Q: What is the target, and where is the site?

A: It is a CoA-binding domain-containing protein from Elusimicrobiota, possibly just one domain of it. The site spans strands, helices and loops, mixing hydrophobic side chains, charges and exposed backbone.

Q: The target sequence is: MNPKEYSLIAVVGVSDDASKYGHKIFRDLINAGYPVKGVNPKGGFVLGHNLYKSLSEIERKPELVITVVPPAATVLVVEECNKLGIKTVWMQPGSQSPEALEKAGAYGIKTVTACFMVAKDVW

The starting binder, a nanobody numbered sequentially along its chain, is: DVQLVESGGGVVQPGGSLRLSCVASGYTSSIVWMGWYRQAPGKEREKVAHILLERFPFYADSAKGRFTISRDESKNTVYLQMNSLRPEDTAAYYCRALPNGPTARYWGQGTLVTVSS

Predicted structure:
Amino acid sequence: MNPKEYSLIAVVGVSDDASKYGHKIFRDLINAGYPVKGVNPKGGFVLGHNLYKSLSEIERKPELVITVVPPAATVLVVEECNKLGIKTVWMQPGSQSPEALEKAGAYGIKTVTACFMVAKDVW
Amino acid sequence: DVQLVESGGGVVQPGGSLRLSCVASGYTSSIVWMGWYRQAPGKEREKVAHILLERFPFYADSAKGRFTISRDESKNTVYLQMNSLRPEDTAAYYCRALPNGPTARYWGQGTLVTVSS
Repeated sequence: MNPKEYSLIAVVGVSDDASKYGHKIFRDLINAGYPVKGVNPKGGFVLGHNLYKSLSEIERKPELVITVVPPAATVLVVEECNKLGIKTVWMQPGSQSPEALEKAGAYGIKTVTACFMVAKDVW
Repeated sequence: DVQLVESGGGVVQPGGSLRLSCVASGYTSSIVWMGWYRQAPGKEREKVAHILLERFPFYADSAKGRFTISRDESKNTVYLQMNSLRPEDTAAYYCRALPNGPTARYWGQGTLVTVSS
């Protein structure tokens, strides 16, 4: 059984701009061999992957959603996760807000607030 | 401060198995990443495996197919099941952890694994 088939990650806020954390996080997850999908409402093609325009377009439900979008957009992502039954959201520091955290809590969604780039240093 | 205590090291014959444990304590927020590193004599410390949020394991090439990382979140314990051990697996094995929120990364003191006939 391939462990990668059980653990899909979605990154919301992937950009073709290599200086952006959404790009860096997406790249690092790909390089580590995790099954990962990128989301950007504008679509796109980044690091050899077509981006989805929303989480709902991803056929296989992600078990983890990482947000690298402005806080207002994160609130909407949390609402979409609730509708899709996604139970864990990792919000990057520039992506958090009290509203997003409160909504995730009300929906029973676990939240992670550690900085991915700091955690990546341990990879 | 977070403290990490490894256990389960010892001496085994080639082909044998060991299960390493690492218990985290002293944390004020949940632990989101835990991993195992090793350092053989004369070599640099290298990653063996890690687990993100108890659900997303990663294995170095040297560990794939032989080692399994797992985590019991209720006990804040990470395990490394090591099967089919070889002499080249001989090393001090170190636990590492990253708590949710803070930037600090913590190391354990190590547990020694010796694989020899």

How should I read the outcomes?

A: All structures and binding changes here are computed predictions, not observations. Each candidate is compared with the parent sequence, the best design up to that point.

Q: What about R55G+G101N? The binder's R55, in CDR2, hydrogen-bonds to target T88, while G101, in CDR3, grazes target T113 and A114.

A: The pair is expected to reduce affinity, and no reliable pose emerges. Glycine cannot make arginine's side-chain bond, which may contribute.

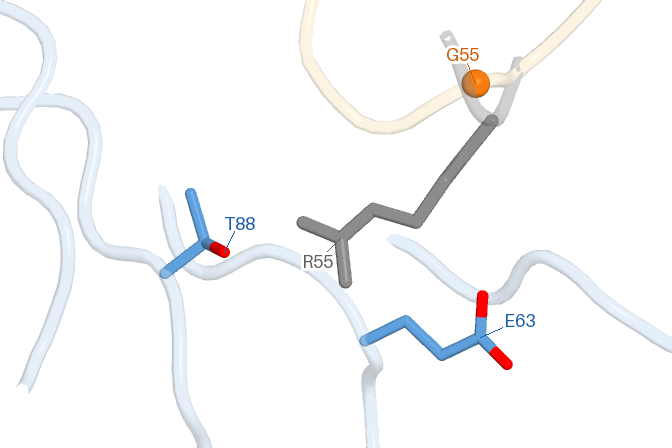
R55G near target E63 and T88, with the old side chain gray, the new one orange and target residues blue. Each close-up shows one of several predicted models, with close polar atoms joined by dashes; the text goes by what most predictions agree on, which may be fewer bonds.

Q: And L53F+L98V? CDR2's L53 rests on target V112, and CDR3's L98 on target A119.

A: This is also expected to reduce affinity. The placement is uncertain; perhaps a rigid ring fits poorly at 53, but neither mutation is isolated.

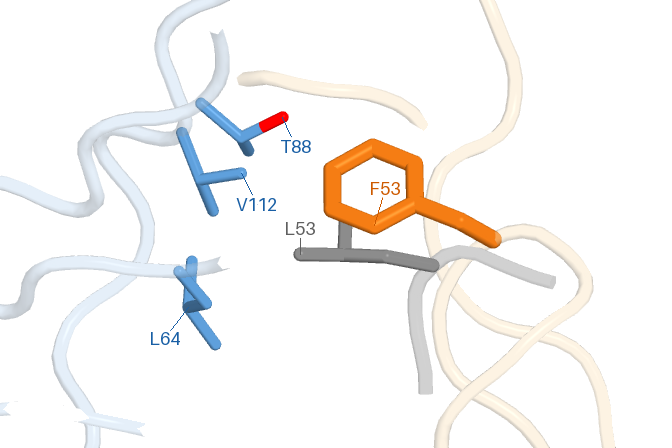
L53F near target L64, T88 and V112.

Q: W33Q+T103L replaces a CDR1 tryptophan lying against target V122 and a CDR3 threonine brushing target V118. What follows?

A: Predicted affinity stays about level. Q33 hydrogen-bonds to target A119's backbone, and L103 packs against V118. The binder's K47 and H50 switch hydrogen-bond partners, so gains may offset losses.

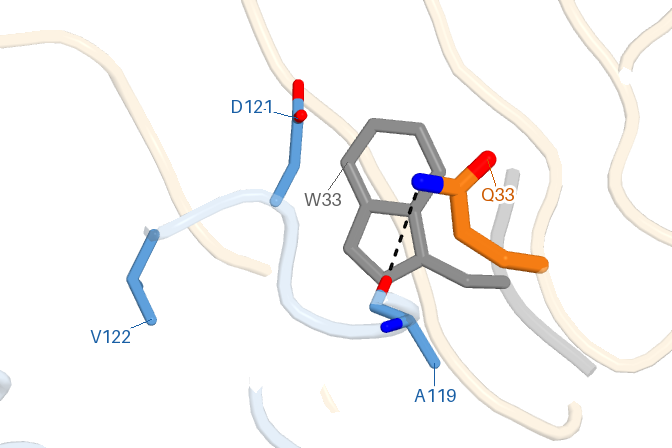
W33Q near target A119, D121 and V122.

Q: What of F58H+N100V? CDR2's F58 touches target A32, and CDR3's N100 hydrogen-bonds to target T113 and the backbone of T113 and A114.

A: Little change in affinity is expected. H58 keeps the A32 contact and adds a backbone bond there, while V100 only packs against A114. One polar gain may balance the losses.

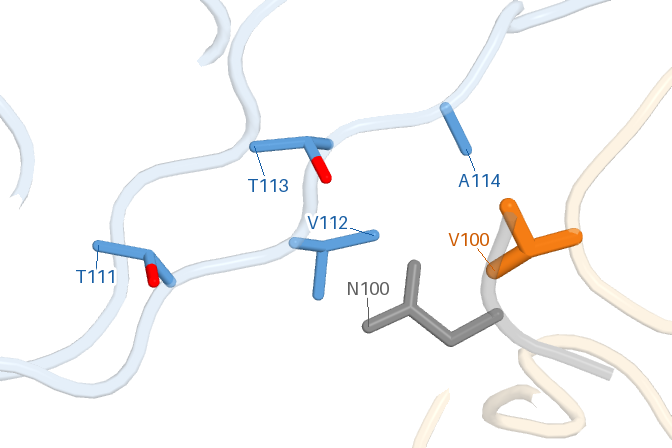
N100V beside target T111 through A114.

Q: Does N100Y alone, replacing that same hydrogen-bonding asparagine, make a difference?

A: It is expected to leave affinity much the same. Y100 makes no lasting contact, while the binder's W33 picks up target W123. This parent sequence apparently can manage without N100's bonds.

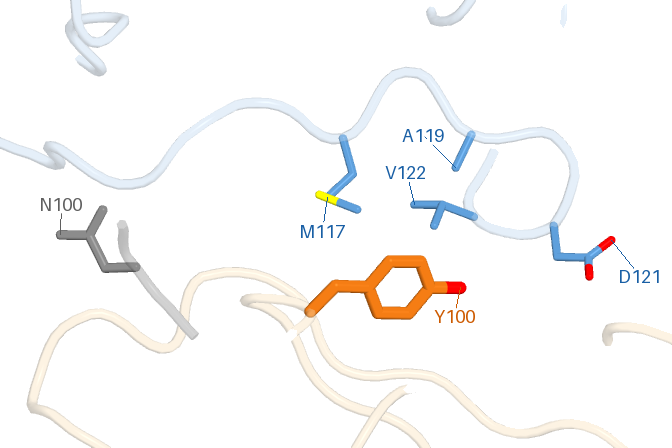
N100Y, with the designs superimposed, and target M117, A119, D121 and V122.

Q: R55G+P99V changes the arginine bonded to target T88 and a CDR3 proline skimming target A114. How does it fare?

A: Reduced affinity is expected, with no dependable pose. Both candidates carrying R55G fall behind, casting suspicion on it, though losing proline could also loosen CDR3.

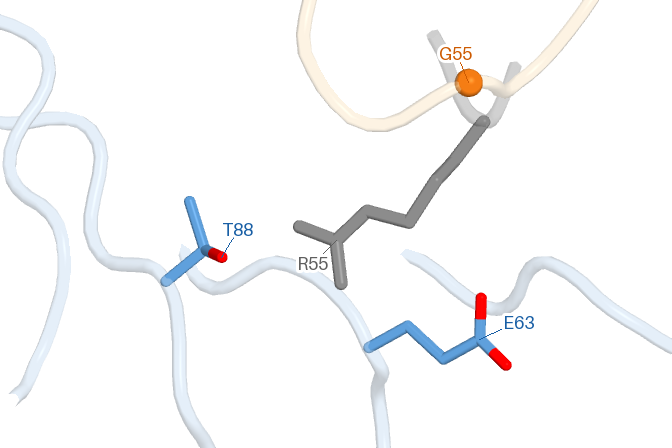
R55G, with the designs superimposed, near target E63 and T88.

Q: What about R96I+R105M in CDR3? R96 leans on target V122, and R105 forms a salt bridge with target D121.

A: Affinity is expected to hold steady. I96 has no stable contact, M105 packs against target A119, and binder E73 loses its salt bridge to target K110. These charge pairs seem dispensable, perhaps because water competes for them.

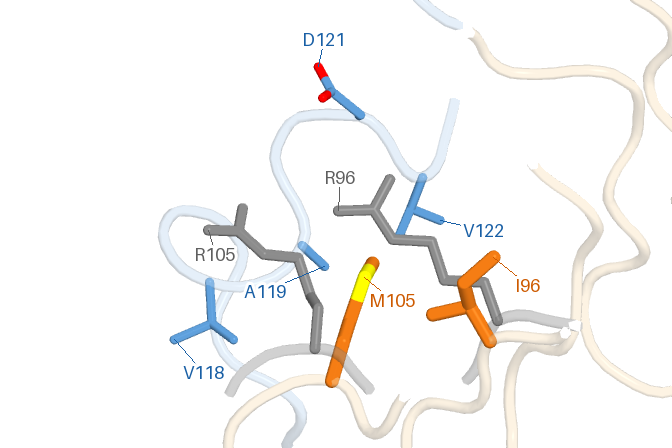
R96I+R105M near target V118, A119, D121 and V122.

Q: L52W+L53Y puts aromatics in place of CDR2 leucines touching target W90 and V112, respectively. What happens?

A: That is expected to reduce affinity, and the binder finds no convincing position. Together with the L53F candidate, it suggests limited room for rings here.

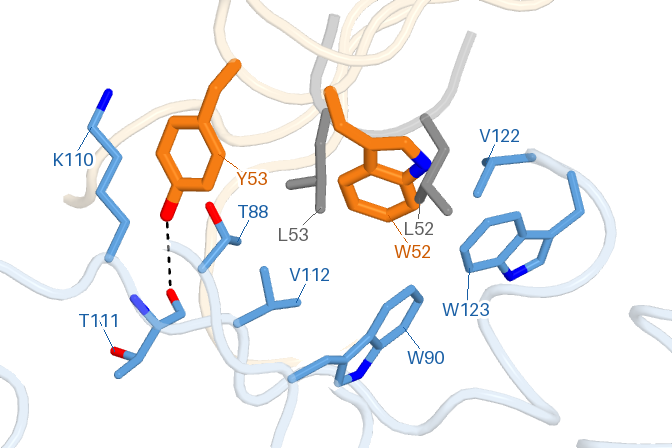
L52W+L53Y with target residues including T88, W90 and V112.

Q: And N100I+R105V, replacing the binder's links to target T113, A114 and D121?

A: The model expects reduced affinity and gives no trustworthy pose. Both positions have tolerated hydrophobic replacements, so losing the two polar anchors together may be the difficulty.

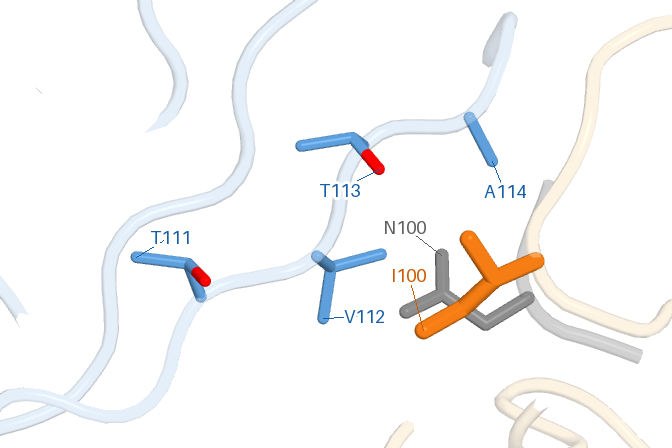
N100I beside target T111 through A114.

Q: R96Y+T103W changes the residues that rest on target V122 and brush V118. What is predicted?

A: These mutations are expected to reduce affinity, leaving the geometry unresolved. Isoleucine and leucine were tolerated at these respective positions, so large rings may crowd CDR3.

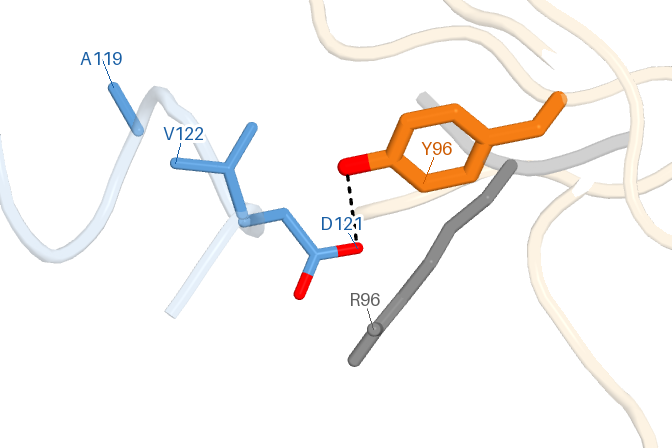
R96Y near target A119, D121 and V122.

Q: How about R96K+N100K, at the contacts with target V122 and with T113 and A114?

A: Here too, affinity is expected to fall. Lysine preserves the charge at 96 and adds one at 100, but without a credible pose the cause stays unclear.

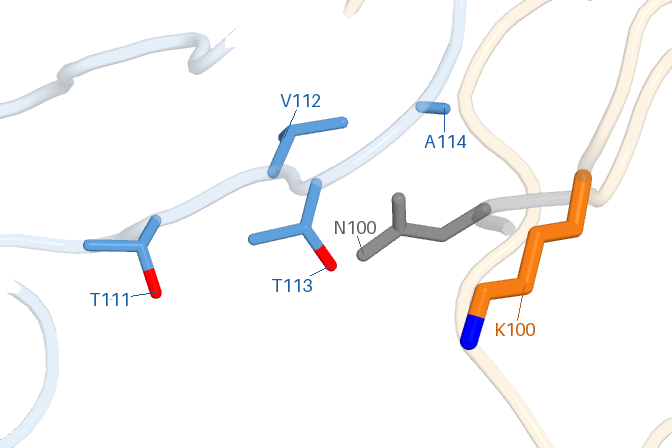
N100K beside target T111 through A114.

Q: F56E+N100F alters that asparagine again, plus a CDR2 ring nestled against target S7, I9, E63 and L64. What results?

A: It is expected to reduce affinity, and no pose is well supported. Glutamate would bring negative charge beside E63 and hydrophobic I9 and L64, a plausible mismatch, though N100F may contribute.

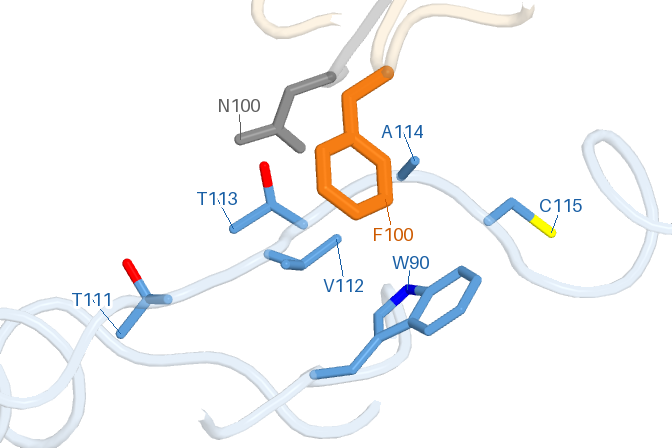
N100F, with the designs superimposed, near target W90 and T111 through C115.

Q: What about F56Y+L98V, changing the same ring and the leucine on target A119?

A: This candidate is expected to enhance affinity and becomes the parent sequence. Y56 retains S7, I9 and L64, reaches target Y6 and Y34, and hydrogen-bonds to S7's backbone; its own backbone bonds to Y34. V98 makes no steady contact. Tyrosine plausibly suits a greasy patch with a polar rim, although its effect is not isolated.

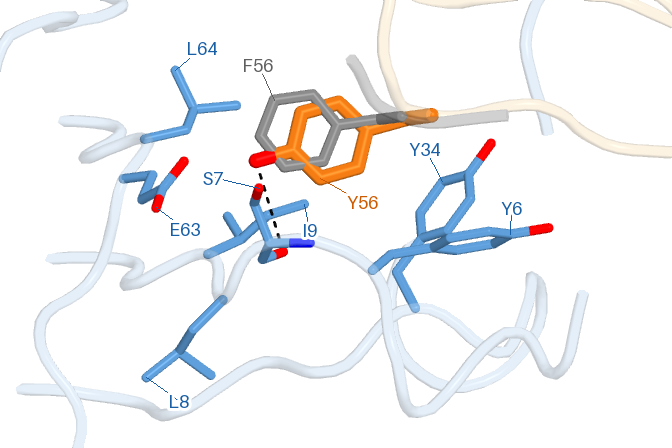
F56Y with target residues including Y6, S7, I9, Y34 and L64.

Q: Y56W+P57L replaces that tyrosine and the neighboring proline, which touches target Y6. What does it do?

A: Affinity is expected to drop. W56 keeps the S7 bond but loses Y6 and the bond to Y34, L57 meets target P3 instead, and binder F58 leaves target A32. The bulkier pair may seat CDR2 less well.

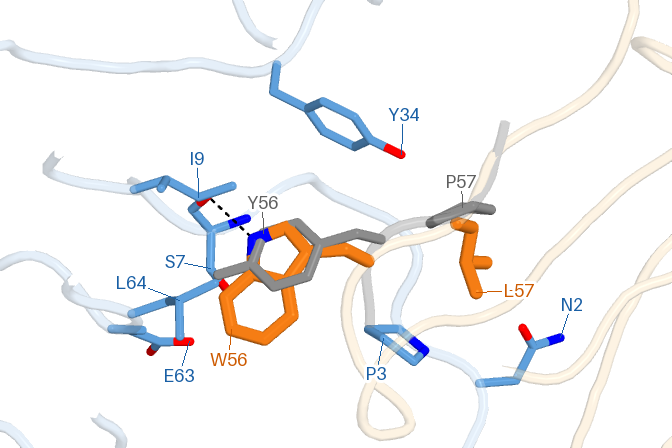
Y56W+P57L with target residues including P3, S7, I9, Y34 and L64.

Q: And F58W alone, enlarging the ring on target A32?

A: Enhanced affinity is expected, so it is carried forward. W58 still touches A32, while binder R55 loses a salt bridge it had formed with target E63. A broader ring may cover more surface, but the contacts do not explain the gain.

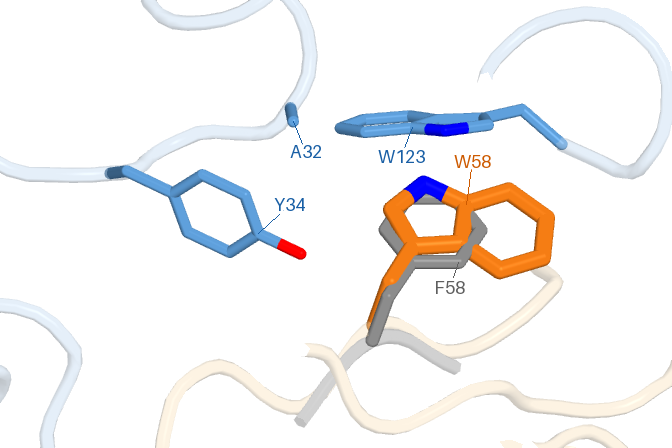
F58W near target A32, Y34 and W123.

Q: What of S30G+N100Y? CDR1's S30 has no regular contact, while N100 now packs against target V112 and hydrogen-bonds to T111, T113 and A114.

A: This is expected to reduce affinity sharply. The pose shifts, G30 stays out of contact, and Y100 lies against target T88, K110 and V112 without those bonds. Binder Y37 and K47 also lose bonds to target V122. N100Y was neutral earlier, so either the asparagine matters more in this parent sequence or glycine's flexibility contributes.

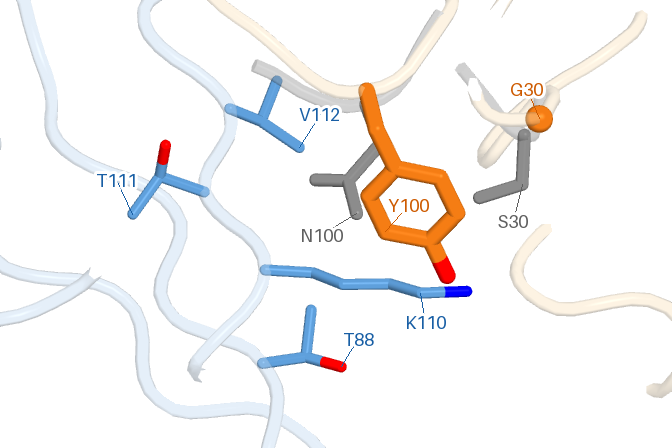
S30G+N100Y, with the designs superimposed, and target T88, K110, T111 and V112.

Q: W33Q+P57N replaces the tryptophan on target V122 and the proline on target Y6. How does that compare?

A: The combination is expected to enhance affinity and becomes the parent sequence. Q33 packs against target A119 and bonds to its backbone, while N57's backbone bonds to target Y6 and Y34. In the framework, Y37 and K47 shift bonds toward target D121 and K120. Replacing proline frees a backbone NH, which may help, but P57L did so without benefit, and neither mutation earns sole credit.

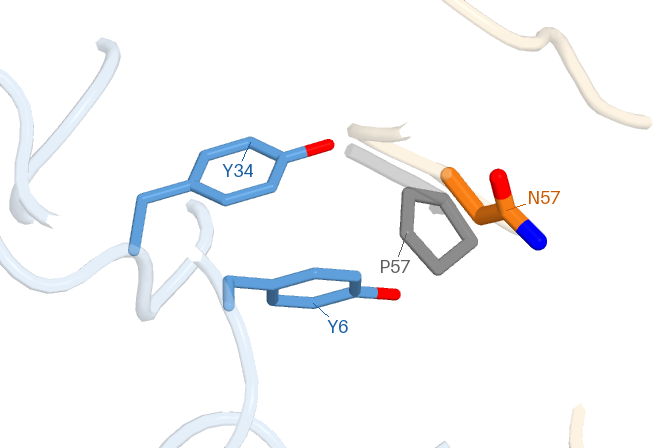
P57N near target Y6 and Y34.

Q: And T103L+A104R in CDR3? T103 now bonds to target C115's backbone and packs against C115 and V118; A104 has no steady contact.

A: The pair is expected to reduce affinity and is not kept. L103 retains only the C115 packing, and R104 finds no partner. Binder R96 gains a salt bridge to target D121, but binder V32 and Y56 lose target W90 and Y6. Threonine's hydrogen bond may matter now, although T103L was tolerated earlier.

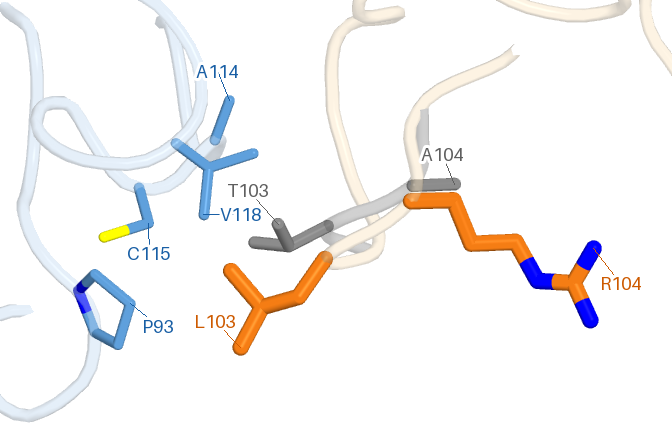
T103L+A104R near target P93, A114, C115 and V118.

Q: Which design is best overall?

A: The one carrying W33Q+F56Y+P57N+F58W+L98V. It is expected to enhance affinity greatly over the start, with moderate confidence in its predicted interface. Its sequence is: DVQLVESGGGVVQPGGSLRLSCVASGYTSSIVQMGWYRQAPGKEREKVAHILLERYNWYADSAKGRFTISRDESKNTVYLQMNSLRPEDTAAYYCRAVPNGPTARYWGQGTLVTVSS

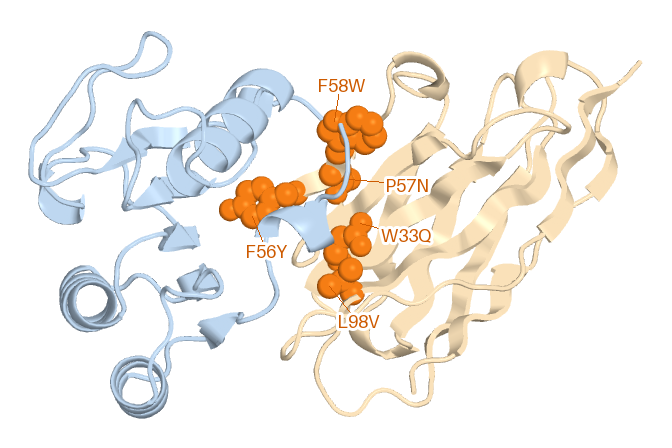
The final complex, target pale blue and binder pale orange, with side chains that differ from the start as orange spheres.

Q: What does this target want from a binder?

A: The predictions favor a CDR2 that combines packing with backbone hydrogen bonds. That means tyrosine at 56 against target I9, L64 and Y34, asparagine at 57 beside Y6, and tryptophan at 58, which ends up against target W123. Leucines at 52 and 53 cover target W90, and R55 pairs with target E63.

Elsewhere they favor polar side chains that reach target backbone: Q33 and R96 at A119, K47 at K120 and V122, N100 at T111 and T113, and T103 at C115. Binder V32 and V98 supply compact packing on target V112 and A119, respectively.

They disfavor candidates with rings at 52 or 53, glycine at 55, glutamate or tryptophan at 56, or rings at 96 and 103 together, though all these warnings come from paired mutations. Replacing N100 or T103 looks riskier once their hydrogen bonds have developed, so tolerance in one parent sequence may not carry over to another.